The target was 8-oxo-dGTP diphosphatase from Pseudomonadota.

Target sequence: MTSPLPAPVPCVGVVCLRGDDVLLIRRGRAPMAGAWSLPGGRMEPGERATEAALRELREETGVEAEITGLIDVVDGIFPEAGRHYVLVDYAARWLSGEPTAGDDALEARFVPLDQVETLVDWDETRRVIRLAVATREG

Starting nanobody (VHH), numbered sequentially along the chain: QVQLVESGGGLVQPGGSLRLSCAASGFTFSKYIMIWVRQAPGKGPEWIAYIGQRIPYYRDDSTKGRFTISRDNAKNTLYLQMTSLKPEDTALYYCARVAEYTQEIIYRGPGTQVTVSS

A model of the two together, with the target as the first chain:
């Protein structure tokens, strides 16, 4: 069976830091419901990636932040499943607002960095958080 | 090639127990999120439980109290321990691999049938 690989779906993720805390959300939608992860989502038509990152942050958490840098670009290429995505992870510095979970999340909160190992299951997410911390000025 | 093969289903009386297994090959099993999904006749698919690299998650209290998901990374095998089975648990059970950042099911097995009847 031959299926063309679809166009890449561009996605964004945000490591928003406030001092020694990182902003996480607890997912509300299947299949990952209940898991702690970074705020983020798919880009919308016409958006710059940084605009998508800040929009997703506001929608999911209500927090205002400024992008401080690019952390990494991650490819997900799954030809047998017909899936192709690209994730652009940004570092951001908190400006204002206390986290409030948006409609698609169960919780949003700033988590002390020393709790990330316990709360965040996925090693790639932990790696991206460590990179954002290591490269910040502050 | 990614392959997922379920086993351990069958016919069981109400109140009984089964342990489902999912043998994985063709990818680095320990790195990925794995999920159990069931589909009863005439119904849409229903996720039951998933397990990240370390942490299990359950859809509702009944699966959390009666069903336990686990993984053995040395054997590349995912498990679903089911206890106190009810006729409503009758379904095709399949395991699947979830795409990390999009959280979509991208590979699934053919499934194993569980039938609970008196």
């Amino acid at each position: 069976m031959t299926s063309p690989l679809p166009a890449p779906v561009p996605c964004v993720g945000v490591v928003c830091l406030r001092g020694d805390d990182v902003l996480l959300i607890r997912r509300g939608r299947a299949p990952m419901a209940g898991a702690w992860s970074l705020p983020g989502g798919r880009m919308e038509p016409g958006e710059r990636a940084t605009e998508a990152a800040l929009r997703e942050l506001r929608e999911e958490t209500g927090v205002e932040a400024e992008i401080t840098g690019l952390i990494d670009v991650v490819d997900g290429i799954f030809p047998e499943a017909g899936r192709h995505y690209v994730l652009v992870d940004y570092a951001a510095r908190w400006l204002s607002g206390e986290p409030t979970a948006g409609d698609d999340a169960l919780e949003a909160r700033f988590v002390p960095l020393d709790q990330v190992e316990t709360l965040v299951d996925w090693d790639e997410t932990r790696r991206v958080i460590r990179l954002a911390v290591a490269t910040r000025e502050g | 090639q990614v392959q997922l093969v379920e086993s351990g289903g069958g016919l069981v009386q109400p109140g009984g127990s089964l342990r489902l297994s999912c043998a994985a090959s063709g990818f680095t099993f320990s790195k990925y999120i794995m999920i159990w999904v069931r589909q009863a006749p005439g119904k849409g698919p229903e996720w039951i439980a998933y397990i990240g690299q370390r942490i299990p998650y359950y859809r509702d209290d009944s699966t959390k109290g009666r069903f336990t998901i686990s993984r053995d990374n040395a054997k590349n095998t995912l498990y679903l321990q089911m206890t106190s089975l009810k006729p409503e648990d009758t379904a095709l059970y399949y395991c699947a691999r979830v795409a990390e950042y999009t959280q979509e099911i991208i590979y699934r097995g053919p499934g194993t049938q569980v039938t609970v009847s008196s």

All structures and binding outcomes here were predicted by computer, not measured.

Trial 1 combined I35R in the binder's framework with R54V in CDR2. Predicted effect on affinity: strongly detrimental. Ile35 had rested against target Pro31, while Arg54 had formed a salt bridge with target Asp121 and hydrogen bonds to the nearby backbone. The variant could not be placed reliably on the target, and neither substitution could be blamed alone. The starting sequence remained the working design.

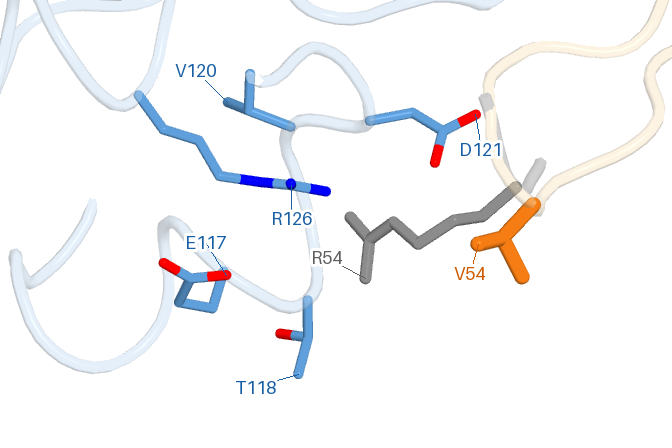
R54V near target Glu117, Val120, Asp121 and Arg126, with the old side chain gray, the new one orange and target residues blue. Here and below, any dashes link polar atoms that lie close in one sampled model; a bond that most other predictions lack is treated as absent in the text.

Trial 2 made Y101R in CDR3. The expected effect was stronger binding. Tyr101 had lain against target Val74, Tyr85 and Leu87. Arginine kept the Leu87 contact, reached target Glu124 and formed a salt bridge with target Asp89. Its long carbon stem and charged tip appeared to suit a site where hydrophobic surface borders acidic groups. Y101R entered the working design.

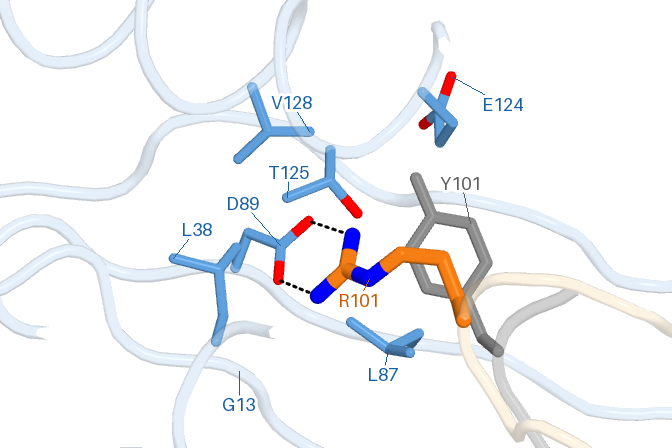
Y101R among target Leu87, Asp89, Glu124 and Thr125.

Trial 3 made G52T in CDR2. The variant was modelled to bind far worse. Gly52 had only grazed target Asp121 and Trp122, whereas threonine contacted both and hydrogen-bonded to Asp121. However, binder Gln53 lost hydrogen bonds to target Arg126 and the Asp121 backbone, and binder Arg54 lost one to the backbone of target Glu117. A branched side chain probably displaced a loop that needed glycine's small size or flexibility. Glycine stayed.

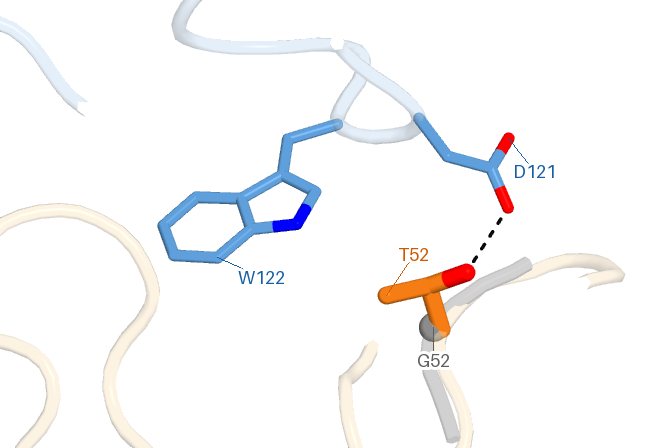
G52T beside target Asp121 and Trp122.

In trial 4, the CDR3 substitution I105D weakened predicted binding. Ile105 had packed against target Pro31, but aspartate made only glancing contact with target Arg83. Binder Val98 also lost touch with target Met32. Giving up a nonpolar contact for a charge with no firm partner was the likely cost, and Ile105 was retained.

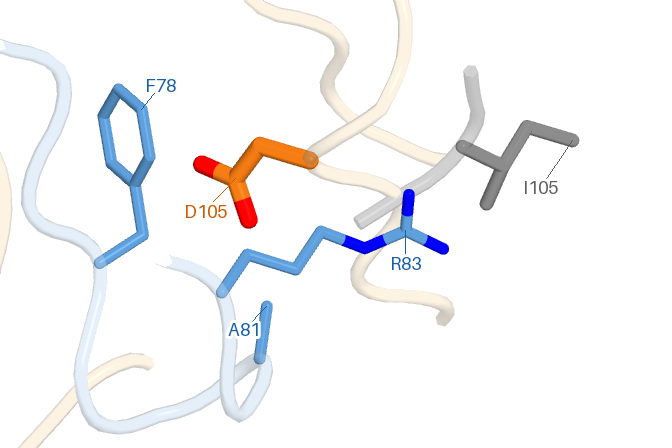
I105D near target Phe78, Ala81 and Arg83, with the old binder overlaid on the new pose.

Trial 5 made E100K in CDR3. The computed interface rated far below that of the working design. Glu100 had contacted target Trp122 and Glu124, with hydrogen bonds to the backbone of target Glu124 and Thr125 and to the Thr125 side chain. Lysine cannot accept hydrogen bonds as a carboxylate does, a plausible cause, although the variant gave no dependable structure to inspect. It was discarded.

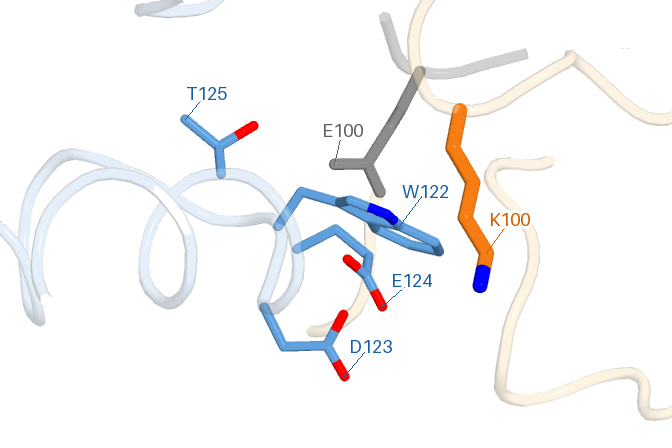
E100K beside target Trp122, Asp123, Glu124 and Thr125.

Trial 6 made I33V in CDR1. Predicted effect on affinity: beneficial. Valine, smaller by a carbon, touched target Met32 and Trp122 just as isoleucine had. Binder Gln53 gained packing against target Asp121, while binder Arg54 lost both its salt bridge to that residue and an unfavorable approach to target Arg126. These mixed shifts did not clearly explain the gain. I33V was carried forward.

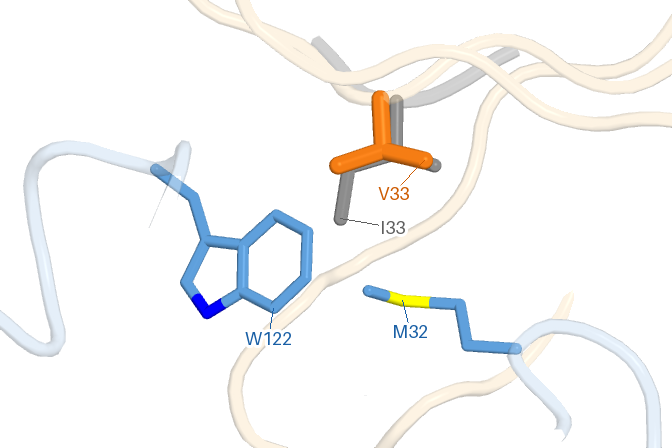
I33V against target Met32 and Trp122.

Trial 7 paired I55K in CDR2 with T102V in CDR3. Binding was expected to be neither stronger nor weaker. Lys55 preserved the main-chain hydrogen bond to target Asp121 but lost isoleucine's packing there. Val102 sat against target Tyr85, as the similarly shaped threonine had. Neither substitution was adopted from this trial.

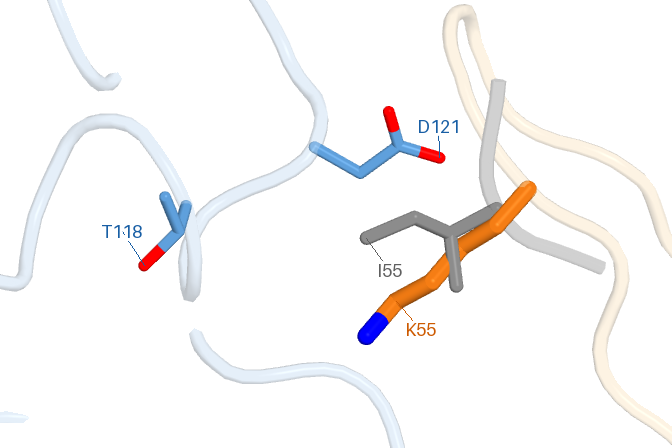
I55K near target Thr118 and Asp121.

In trial 8, E100K, now on the Val33 background, sharply weakened predicted binding. Glu100 showed only packing against target Trp122 in this working design, yet lysine again left the complex without a reliable arrangement. The repeat suggested that the site disfavored a positive side chain, even when glutamate's hydrogen bonds were absent from the model. Glu100 stayed.

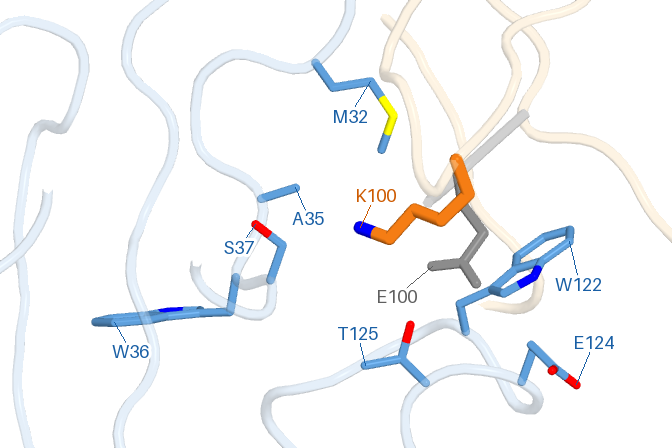
E100K among target Met32, Trp122, Glu124 and Thr125.

Trial 9 made I55K alone. The computed interface rated about level with that of the working design. Packing against target Asp121 again disappeared, while the hydrogen bond from the binder's backbone survived. Lysine formed no salt bridge with that aspartate, so the position seemed to contribute mainly through its main chain. Ile55 was kept.

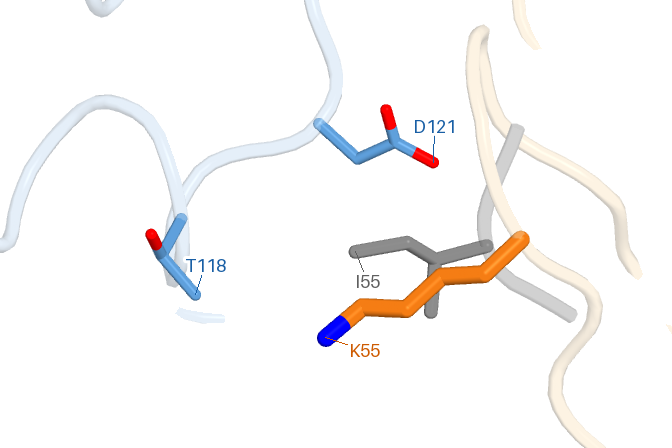
I55K alongside target Thr118 and Asp121.

Trial 10 made Q103L in CDR3. Predicted effect on affinity: detrimental. Gln103 had touched target Met32, and leucine added contacts with target Arg27 and Trp122, though binder Gln53 lost its packing against target Asp121. The wider contact did not help, possibly because it put a purely nonpolar group beside an arginine and a loop rich in polar backbone atoms. The substitution was dropped.

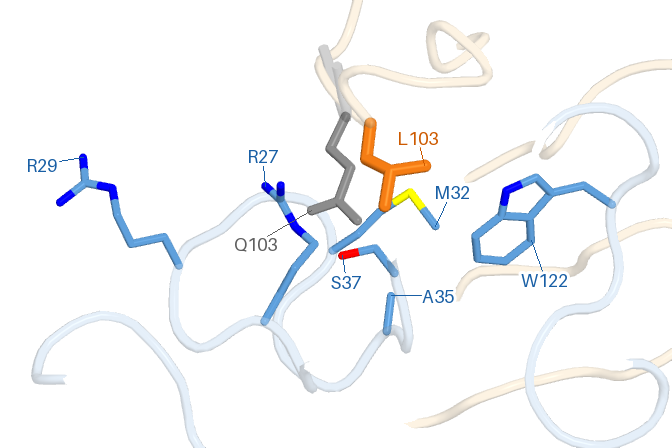
Q103L among target Arg27, Arg29, Met32 and Trp122.

Trial 11 made Y50R in CDR2. The expected effect on binding was negligible. Tyr50 had packed against target Met32 and Ala35 and hydrogen-bonded to the target backbone at Ala33 and Ala35. Arginine kept the Met32 contact and bonded to that backbone at Pro31, Met32 and Ala33. One long hydrogen-bond donor apparently stood in for another. The working design kept tyrosine.

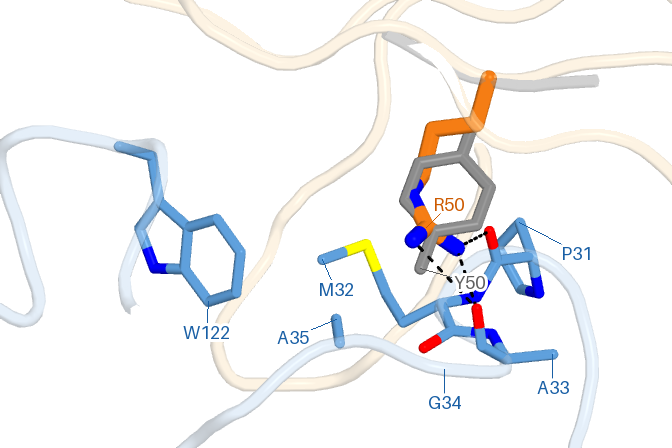
Y50R beside target Pro31 through Ala35 and Trp122.

Trial 12 made R101K in CDR3. This variant was modelled to bind far worse. Lysine still touched target Leu87 but lost the salt bridge with target Asp89 and the contact with Glu124, and binder Gln53 lost hydrogen bonds too. Positive charge alone seemed insufficient: arginine's greater reach and broad guanidinium group were probably needed to engage Asp89. Arg101 remained.

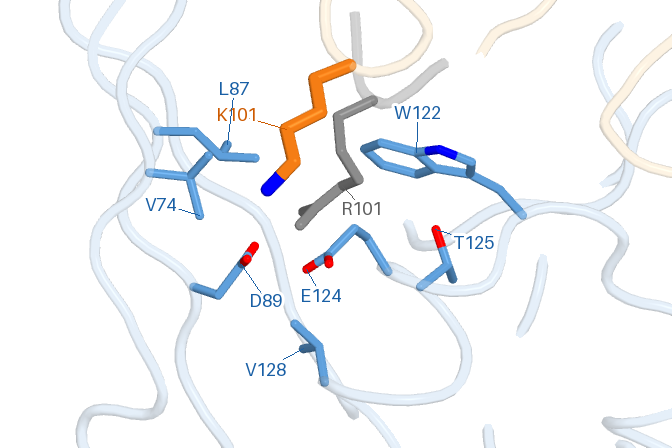
R101K among target Leu87, Asp89, Trp122 and Glu124.

In trial 13, the reversion R101Y weakened predicted binding. Tyrosine lay against target Val74, Leu87 and Trp122 but could not replace the salt bridge to target Asp89. The penalty was smaller than with lysine, perhaps because the aromatic ring recovered some of the loss through hydrophobic packing. Arginine was again retained.

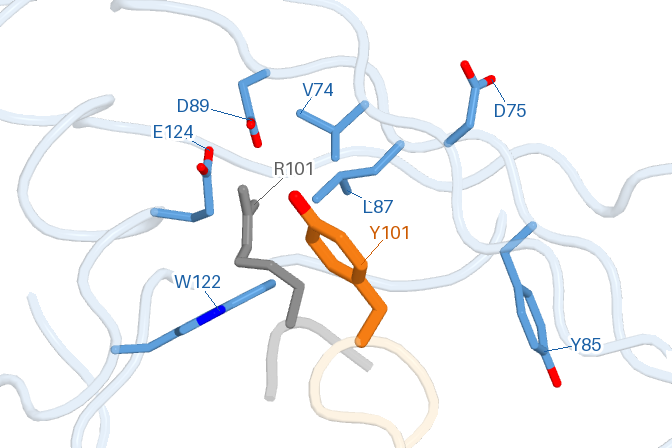
R101Y among target Val74, Leu87, Asp89 and Trp122.

Trial 14 made Q103N in CDR3. The computed interface rated above that of the working design. Where glutamine had touched only target Met32, asparagine also contacted target Arg27 and Pro31 and hydrogen-bonded to the target backbone at Arg29, Ala30 and Met32. The main chain of binder Glu100 and Arg101 gained bonds to Arg27 as well. The shorter amide appeared to fit this loop, offering polar groups that leucine lacked. Q103N was adopted.

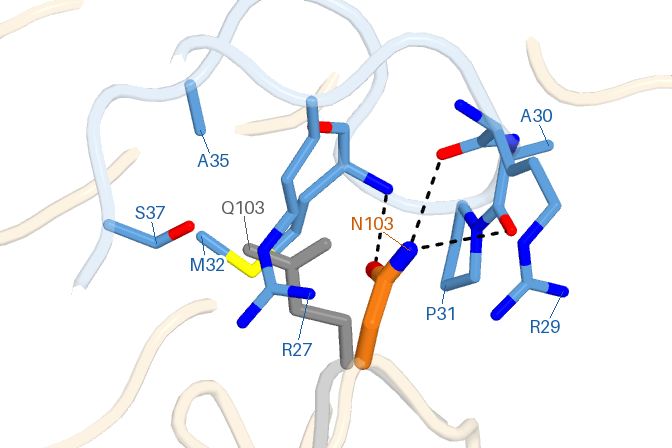
Q103N beside target Arg27, Arg29, Ala30, Pro31 and Met32.

Trial 15 combined A99D and T102V in CDR3. Predicted effect on affinity: beneficial. Ala99 had touched target Phe78, whereas aspartate packed against target Tyr85 and hydrogen-bonded to it. Val102 kept threonine's contact with the same tyrosine. The new hydrogen bond was a plausible contributor, since T102V had looked neutral alongside I55K, but A99D was never tested alone. Both substitutions joined the working design.

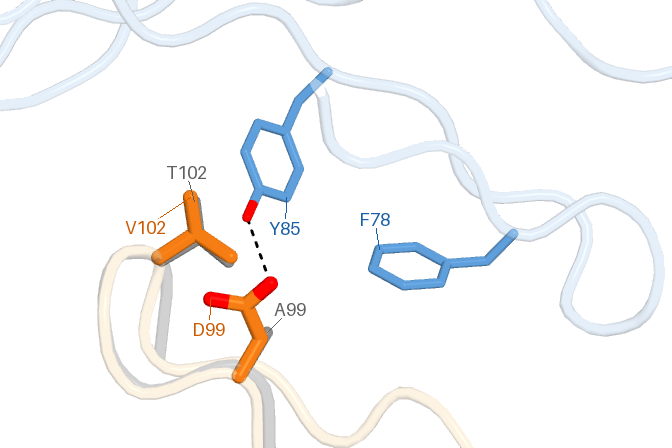
A99D and T102V near target Phe78 and Tyr85.

Trial 16 made E100Q in CDR3. The expected effect was weaker binding. Glutamine retained packing against target Met32 and Trp122 and the main-chain bond to target Arg27, but lost the hydrogen bonds to target Glu124 and Thr125. With size nearly unchanged, this pointed to the carboxylate, in keeping with the heavier penalty for reversing the charge with lysine. Glu100 was kept.

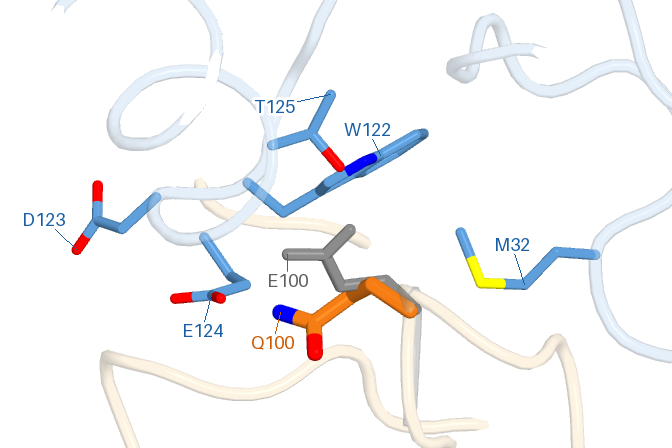
E100Q beside target Met32, Trp122, Glu124 and Thr125.

Trial 17 made E104P in CDR3. The variant was modelled to bind much worse. Glu104 had formed salt bridges with target Arg42 and Arg83, whereas proline merely rested against Arg83. Binder Trp47 and Glu100 also lost contacts. Removing the charge pairing probably mattered, and proline's rigid ring may have distorted the loop as well. The working design was unchanged.

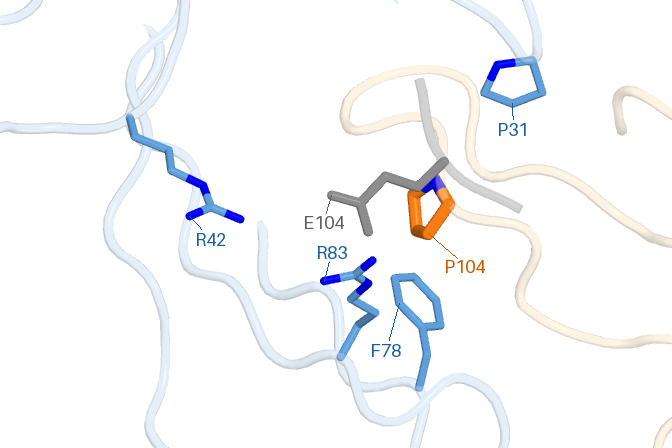
E104P near target Pro31, Arg42, Phe78 and Arg83.

In trial 18, Y50V in CDR2 greatly weakened predicted binding. Valine reached only target Met32, giving up tyrosine's packing against target Ala33, Ala35 and Trp122 and its hydrogen bonds to the target backbone. Since arginine had been tolerated here, reach and hydrogen bonding seemed more important than an aromatic ring. Tyr50 stayed.

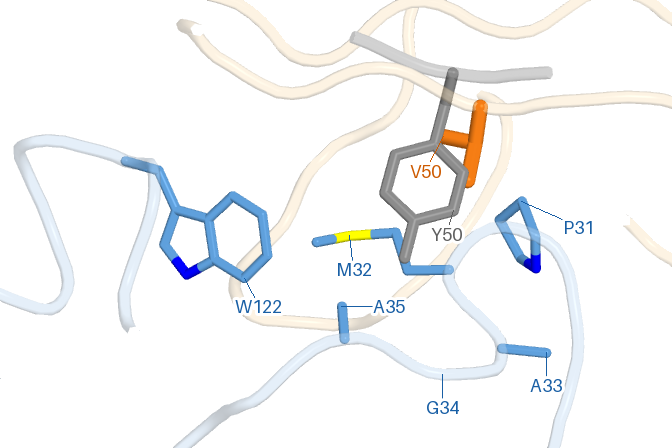
Y50V beside target Met32, Ala33, Ala35 and Trp122.

The best design overall came from trial 15. It carried I33V, A99D, Y101R, T102V and Q103N, and was predicted to bind far better than the starting nanobody, with a confidently modelled interface.

Final sequence: QVQLVESGGGLVQPGGSLRLSCAASGFTFSKYVMIWVRQAPGKGPEWIAYIGQRIPYYRDDSTKGRFTISRDNAKNTLYLQMTSLKPEDTALYYCARVDERVNEIIYRGPGTQVTVSS

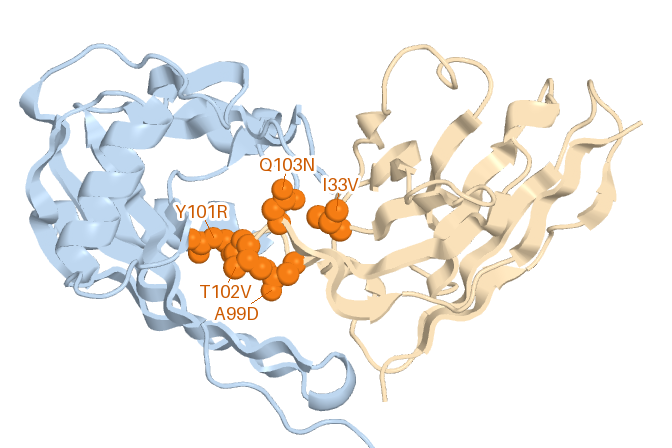
The whole final complex, with the target pale blue, the binder pale orange and the side chains that differ from the start as orange spheres.

The predictions favored a binder whose CDR3 matched the target's polar groups in both chemistry and length. That meant glutamate at 100 for the target backbone at Glu124 and Thr125, arginine at 101 for target Asp89, a short amide at 103 for the target loop from Arg29 to Met32, and glutamate at 104 for target Arg42 and Arg83. Binder Asp99 and Val102 were favored as a pair against target Tyr85, as was nonpolar Ile105 against target Pro31.

Outside CDR3, they favored a compact valine at 33 against target Met32 and Trp122, a long hydrogen-bond donor at 50, and glycine at 52, next to the stretch of binder backbone that held target Asp121. Position 55 accepted either isoleucine or lysine. The changes to avoid were neutralizing or reversing the charge at 100, lysine or tyrosine at 101, leucine at 103, proline at 104, aspartate at 105, valine at 50, threonine at 52, and I35R together with R54V.